User: The target is a bacterial blue (type 1) copper domain-containing protein, possibly just one domain of it: MKKLNGAILALMAGLIPVSNSLAQDQPEHSHAVHQHEGHHDSSQLVGKPGDPRKISRSVNVDMNDSMRFAPGSIAVKAGEVIRFVVKNSGKVKHEMVIGTAAELKEHAQAMAKFPNMEHDEPNQVTLEPGKTGSIVWQFDKAGKVDFACLQPGHFEAGMKGQVVVSH

The starting design is a 76-residue minibinder: QEDESEKLERAKQIMKFFFGKMKKALKNYKEFKREAKKSGGKGSPKAIKKIKYFRKQFENIQLTMQILLKNALKKQ

Here is the predicted structure of the unmutated complex.
């Protein structure tokens, strides 16, 4: 383990992090400062597990090593049940996790402490390189629904997206 | 106006951030090993699976840093 750090350091010159100015300010600081108030009802805006027999349509989502989802913004209509067909085309593990900002942060903290698992949660899929999986999700209310990759450093590098739900 | 100076500062911040993540991952791994040893389950199939997960997590952090550093140091 210690030898891995030495090899990386030997080739690097110190420079500017995009991750510090982007992800650290948004998810950590806003959440850490203000989430005592309890809250809420944002779960209705997040949607819920969809009935596979009622899928309206499928949407392909690529996860890649640019730390991005493609597409990063997905339009749906309220009441639709979407099958997200998710592929990891990168060389590192990626995931798509649907949830509120608070739920996504809690998920990331749990992963850091309790690393045994992939839970089969209906709101997420975690994929090794080259693998495909799916999420079947129902969106009932107009608004924006967040999703992210919460592998260490990926959210901070900008690996997040949204579903825009319209009437 | 020099992209090289901004690229180098960005790479430095990426390294600092991911060294922090690697240190935390190593701490969690050491804590798990100590707790598994106390419970007498260090050699169990469940403990072996968790050790492999910790190793993969560390590798993913390192690979993520390498990818982001490579991208930050490219012109495009």
């Amino acid at each position: 383990m210690k030898k891995l750090n030495g090899a990386i350091l030997a080739l690097m010159a110190g420079l500017i992090p995009v991750s510090n100015s982007l992800a650290q300010d948004q998810p950590e600081h806003s959440h850490a400062v203000h989430q005592h108030e309890g809250h809420h009802d944002s779960s209705q805006l997040v949607g819920k597990p969809g009935d596979p027999r009622k899928i309206s349509r499928s949407v392909n989502v690529d996860m890649n090593d640019s730390m991005r989802f493609a597409p990063g913004s997905i339009a749906v209509k309220a009441g639709e049940v979407i099958r997200f067909v998710v592929k990891n085309s990168g060389k590192v593990k990626h995931e798509m996790v649907i949830g509120t900002a608070a739920e996504l942060k809690e998920h990331a903290q749990a992963m850091a402490k309790f690393p045994n698992m992939e839970h089969d949660e209906p709101n997420q899929v975690t994929l090794e390189p080259g693998k495909t999986g799916s999420i079947v999700w129902q969106f009932d209310k107009a608004g924006k629904v967040d999703f992210a990759c919460l592998q260490p450093g990926h959210f901070e590098a900008g690996m997040k997206g949204q579903v825009v739900v319209s009437h | 106006q020099e992209d090289e100076s901004e690229k180098l500062e960005r790479a430095k911040q990426i390294m600092k951030f991911f060294f922090g993540k690697m240190k935390k991952a190593l701490k969690n791994y050491k804590e798990f090993k100590r707790e598994a040893k106390k419970s007498g389950g260090k050699g169990s199939p469940k403990a072996i699976k968790k050790i492999k997960y910790f190793r993969k997590q560390f590798e993913n952090i390192q690979l993520t840093m390498q990818i982001l550093l490579k991208n930050a140091l490219k012109k495009q």

Where do they meet?

Expert: All structures and binding outcomes here are computed by structure prediction, not measured. On the binder's first helix, F17 and F18 lie against target G153, F17 and K21 meet E156, and N28 hydrogen-bonds to the backbone of A112. The second helix, from Y53 to L69, contacts target M12, D65, V92, P115, P152, H154 and A157. Each design is compared with the template, the best so far.

User: Binder L63 rests against target V92. What does L63I do?

Expert: Computed binding goes down. I63 still meets V92, but the pose shifts. Isoleucine branches next to the backbone, which may suit this helical position less well.

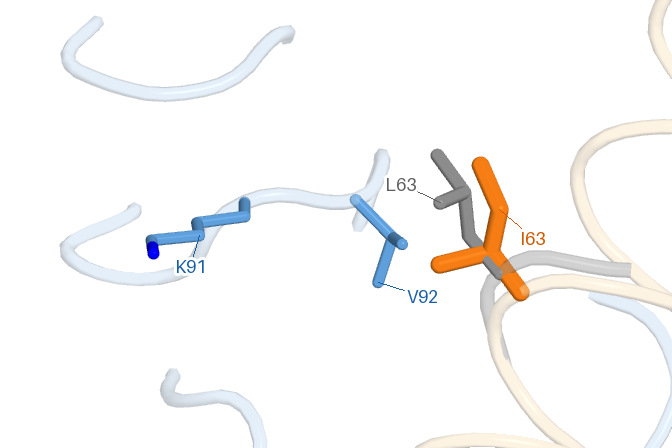
L63I near target K91 and V92, with the old side chain gray, the new one orange and target residues blue. These views use one predicted model apiece and draw its polar contacts as dashes; the text follows the consensus of the predictions, so the two can differ.

User: And Q13F, where the glutamine has no stable contact with the target?

Expert: It is predicted to bind more weakly. The pose moves and F13 finds no partner either, so contacts don't explain the loss.

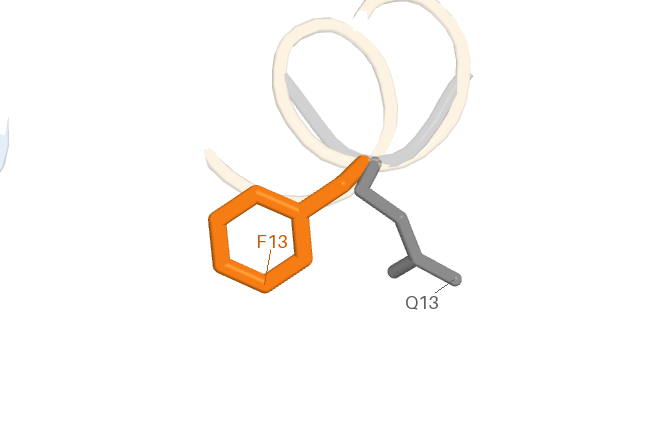
Q13F, with no target residue close enough to draw.

User: Binder A11 makes no lasting contact, and Q57 only grazes target M111, A112 and P152. What about A11L with Q57V?

Expert: Computed binding drops sharply, and no reliable pose emerges. Leucine may crowd its surroundings, or valine may be too short for position 57, but the two effects can't be separated.

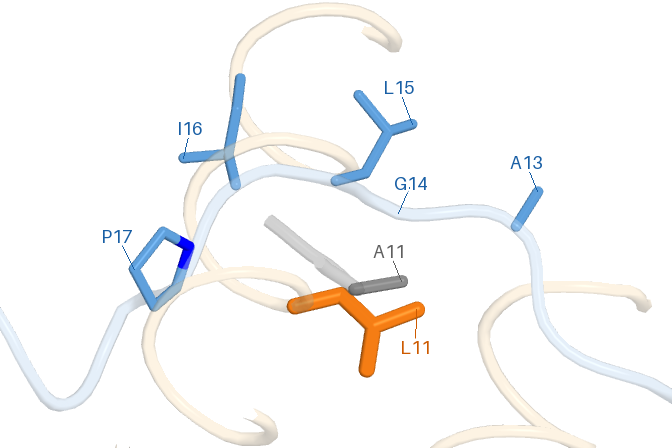
A11L overlaid on the template's pose, near target residues A13 to P17.

User: How does E9W with T64E fare? Binder E9 is off the interface, while T64 touches target H154 and hydrogen-bonds to it.

Expert: The pair is expected to hurt badly. The binder can't be placed with confidence. A longer, charged glutamate may not fit where threonine meets H154, though the tryptophan could also contribute.

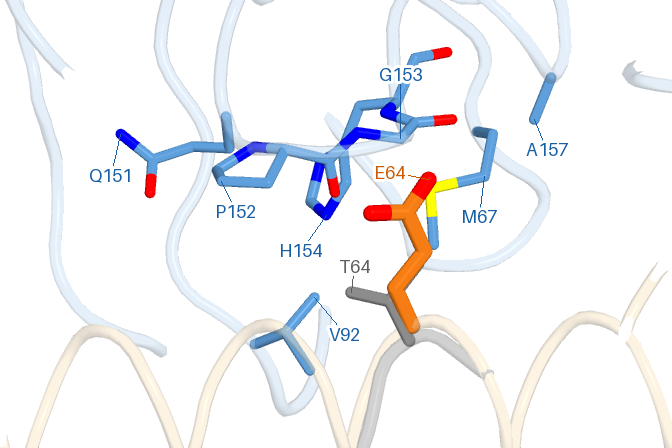
T64E overlaid on the template's pose, near target M67, V92, P152 and H154.

User: Back at the leucine that meets target V92, what does L63V do?

Expert: This design is predicted to bind far more weakly, with no dependable pose. Valine branches like isoleucine and is smaller still, so the position probably needs leucine's reach and its ease in a helix.

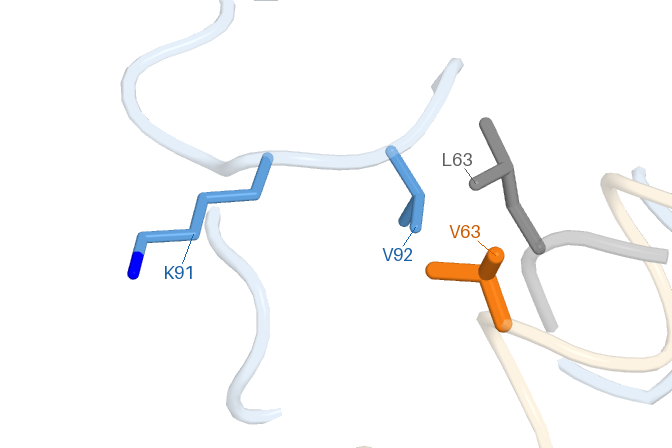
L63V beside target K91 and V92.

User: Neither Y29 nor F58 on the binder holds a steady contact. What happens with Y29M and F58D?

Expert: Computed binding falls. The binder adopts a different pose, with neither new residue engaging the target. Losing two aromatic rings might disturb the binder's own packing, but the contacts offer no explanation.

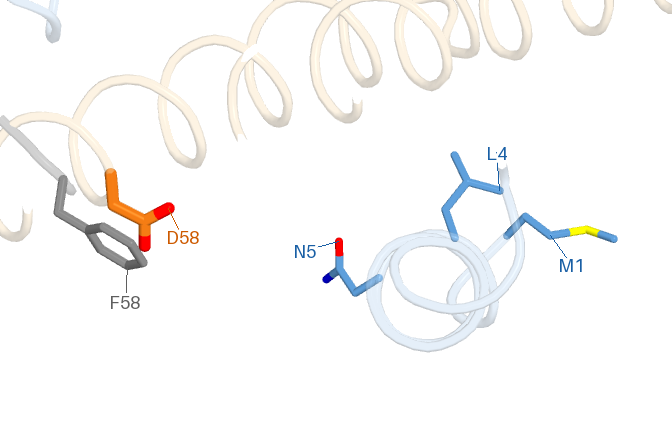
F58D with target M1, L4 and N5.

User: What about Q57R, replacing the glutamine that brushes target M111, A112 and P152?

Expert: Computed binding goes up, and this becomes the template. In a shifted pose, R57 settles against A112 and P152. Its longer chain probably reaches nonpolar surface that glutamine only skims.

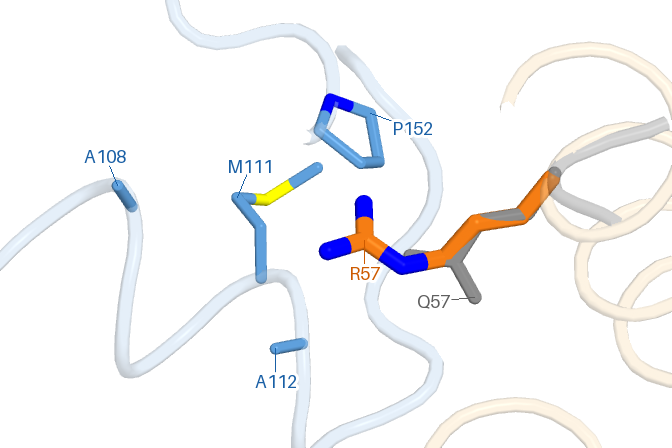
Q57R near target A108, M111, A112 and P152.

User: Binder Y53 now hydrogen-bonds to the backbone of target M111 and touches P115 and E118, while L68 meets A157. What do Y53D and L68M do?

Expert: Together they are expected to hurt severely, leaving no trustworthy pose. Aspartate removes a ring from P115 and could put negative charge near E118. That is a plausible cause, although L68M isn't tested alone.

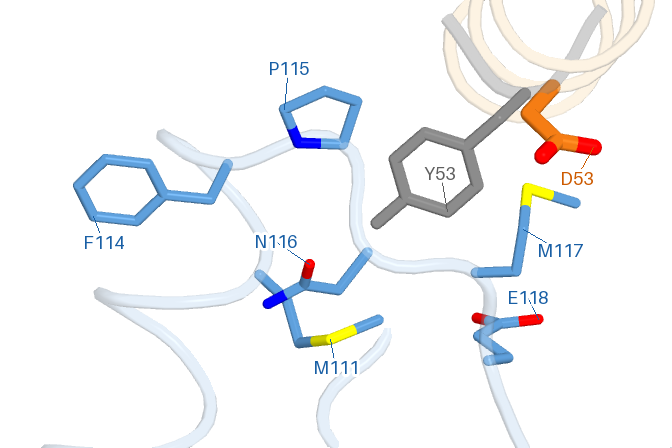
Y53D overlaid on the template's pose, near target M111, P115 and E118.

User: And R57Y, given that the arginine lies against target A112 and P152?

Expert: It is predicted to bind more weakly. Y57 touches P115 and P152, and the pose shifts. New contacts form with target M67, K93 and N116, but binder K50 leaves P115, and Y53 loses E118 and its bond to M111. A rigid ring may fit here less well than a flexible chain.

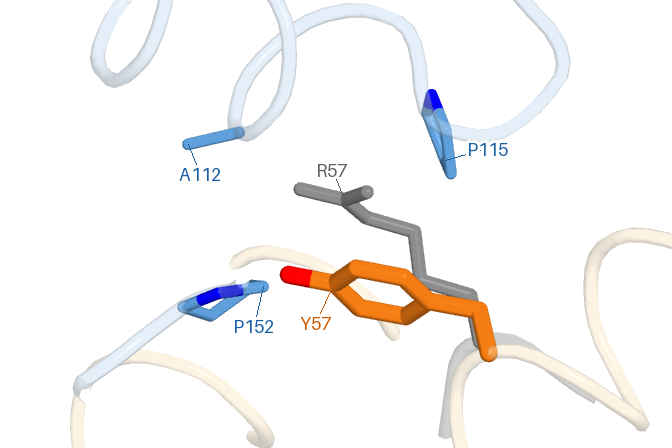
R57Y with target A112, P115 and P152.

User: Binder K50 touches target P115, and R57 touches A112 and P152. How about K50I with R57M?

Expert: Computed binding is about the same, so the template stays. In a different pose, I50 has no steady partner and M57 only skims A112 and P152. This suggests that neither positive charge is essential.

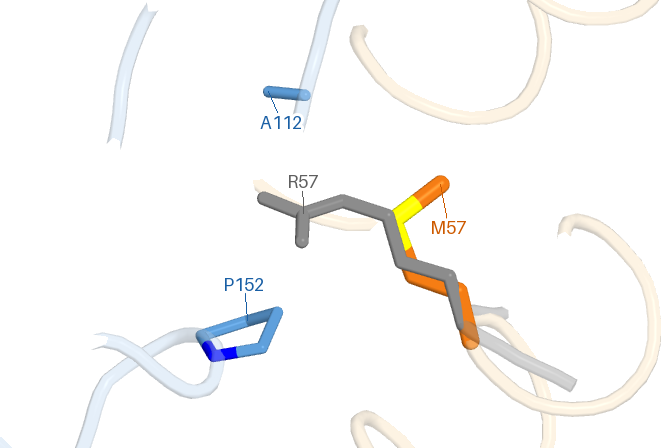
R57M, from the design with K50I, near target A112 and P152.

User: What if that same R57M comes with R10K, at a binder position with no stable contact?

Expert: Predicted binding is essentially unchanged, and neither mutation is kept. K10 stays off the target and M57 rests on P152. The pose shifts, costing K50 its P115 contact and Y53 its hold on M111 and E118. Methionine's long, flexible chain seems a workable substitute for arginine.

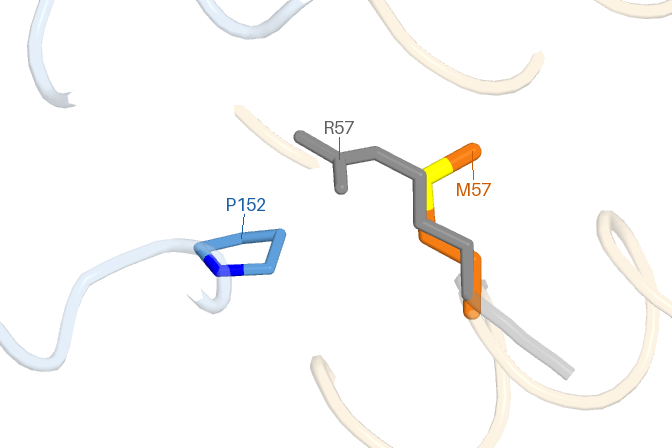
R57M, from the design with R10K, beside target P152.

User: Binder F17 covers target G153 and E156, and Y53 engages M111, P115 and E118. What comes of F17L with Y53F?

Expert: The design is predicted to bind more tightly, and both mutations enter the template. L17 keeps E156, while F53 keeps P115 and E118 without the M111 hydrogen bond. As the pose shifts, binder T64 and L68 gain target M67, and L8 gains M1. Binder K50 loses P115, R57 loses A112, and T64 no longer packs against H154. The new seating may explain the gain, but neither mutation can be credited alone.

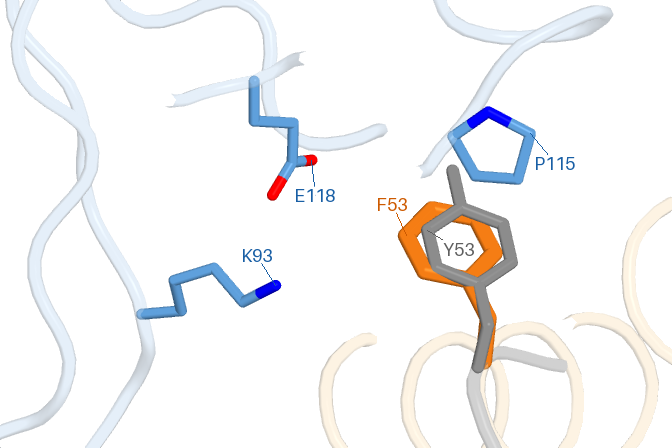
Y53F with target K93, P115 and E118.

User: Binder K21 forms a salt bridge with target E156 and touches P152 and G153. What does K21Y do?

Expert: It is expected to help, and it joins the template. Y21 lies across all three residues and hydrogen-bonds to E156. With the pose shifting, binder T64 packs against H154 again and L8 leaves M1. The ring probably covers the proline and glycine better, while its hydroxyl preserves a polar link.

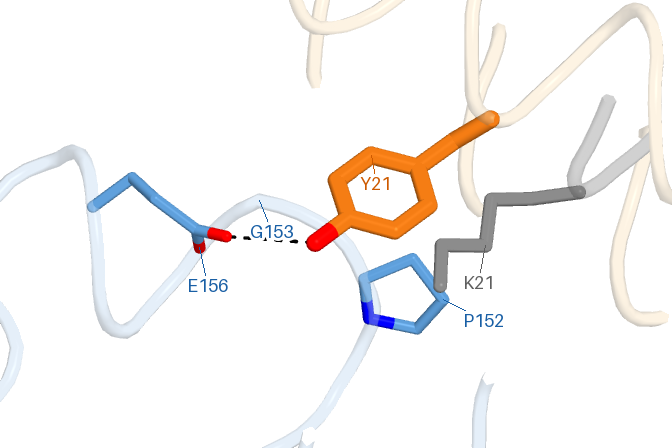
K21Y with target P152, G153 and E156.

User: What about F53L with Q66M? Binder F53 sits on target P115, and Q66 just brushes G14.

Expert: Computed binding goes down. The pose is different, with L53 on N116 instead and M66 lacking a stable contact. Aromatic rings often stack well on proline, so losing one may matter, though Q66M could share the blame.

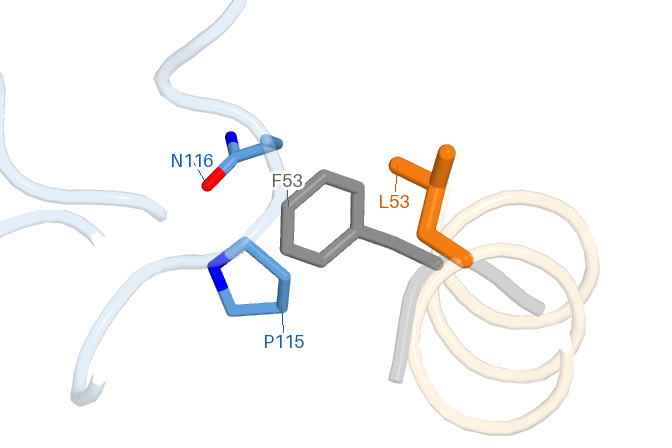
F53L near target P115 and N116.

User: And G20R, at a glycine with no regular target contact?

Expert: Weaker binding is predicted. R20 finds no partner, although the shifted pose brings binder K24 against target K113. The contacts give no clear reason for the decline.

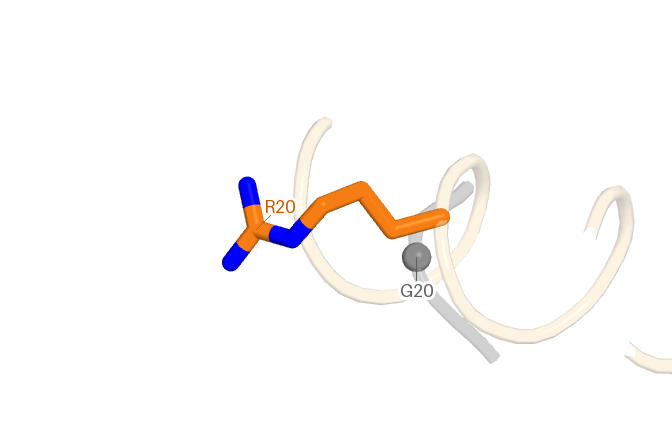
G20R, with no target residue near enough to show.

User: In the template, binder K24 has no lasting contact. How does K24Q do?

Expert: It makes little difference to computed binding and isn't kept. Q24 grazes target A112 and K113, while a pose shift costs T64 its packing against H154. Position 24 seems peripheral.

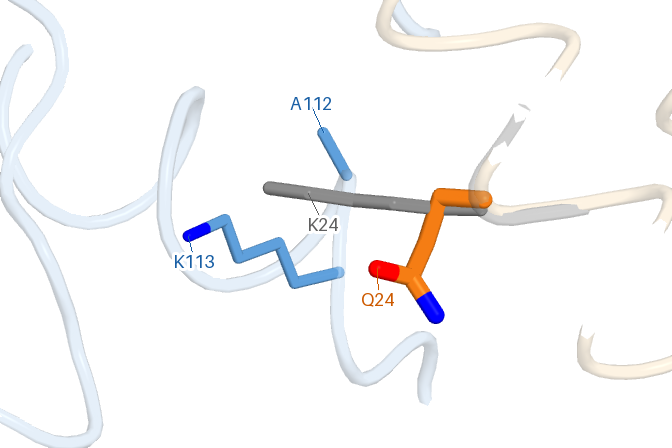
K24Q near target A112 and K113.

User: Binder K70 also has no steady partner. What does K70Q do?

Expert: The mutation is expected to hurt. The pose changes, yet Q70 doesn't engage the target either, so direct contacts can't account for it.

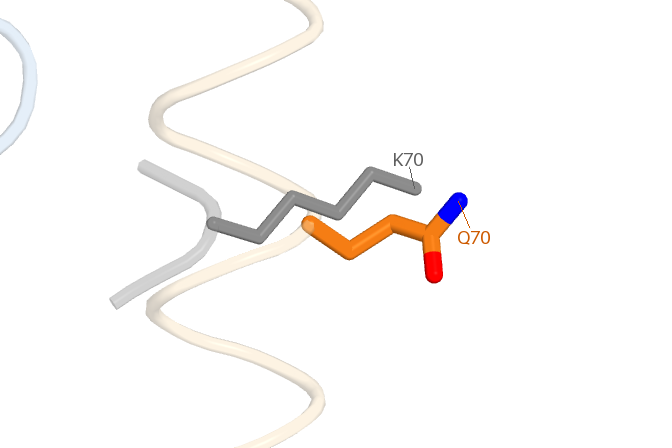
K70Q, with no target residue within drawing range.

User: Which design comes out best overall?

Expert: The one carrying F17L, K21Y, Y53F and Q57R: QEDESEKLERAKQIMKLFFGYMKKALKNYKEFKREAKKSGGKGSPKAIKKIKFFRKRFENIQLTMQILLKNALKKQ

It is predicted to bind far more tightly than the start, with a confidently modelled interface.

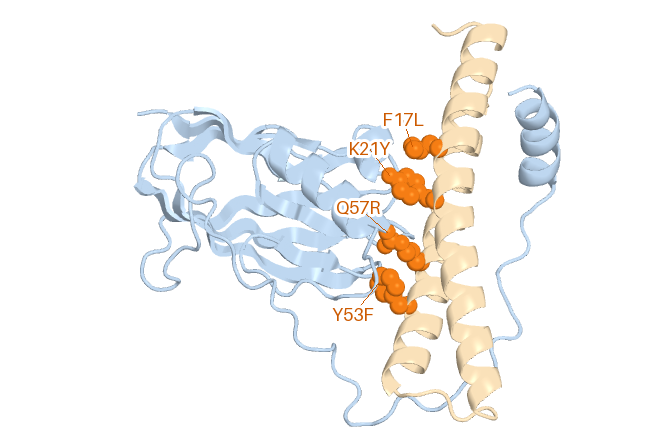
The final complex, with the target pale blue, the binder pale orange and the changed side chains as orange spheres.

User: So what does this target want from a binder?

Expert: The predictions favor broad nonpolar coverage with a few hydrogen bonds. The patch formed by target P152, G153 and E156 takes binder L17, F18, I61 and especially Y21, whose ring and hydroxyl do better than a lysine salt bridge. Position 57 suits a long, flexible side chain reaching P152: arginine, or probably methionine. Target P115 appears to prefer an aromatic ring at 53, supported by F54.

Farther along, the predictions favor leucine at 63 against target K91 and V92, and support keeping T64 hydrogen-bonded to H154, with L68 beside M67. In the final model, binder M15, F19 and M65 also cover the target's N-terminal helix, while N60 and Q62 bond to the backbones of K93 and I16, though none of these five is tested by mutation.

The predictions argue against isoleucine or valine at 63 and tyrosine at 57. Acidic residues at 53 or 64 and valine at 57 also look risky, although each is seen only alongside another mutation. Positions without target contacts aren't automatically free to change, since Q13F, G20R and K70Q each lower computed binding.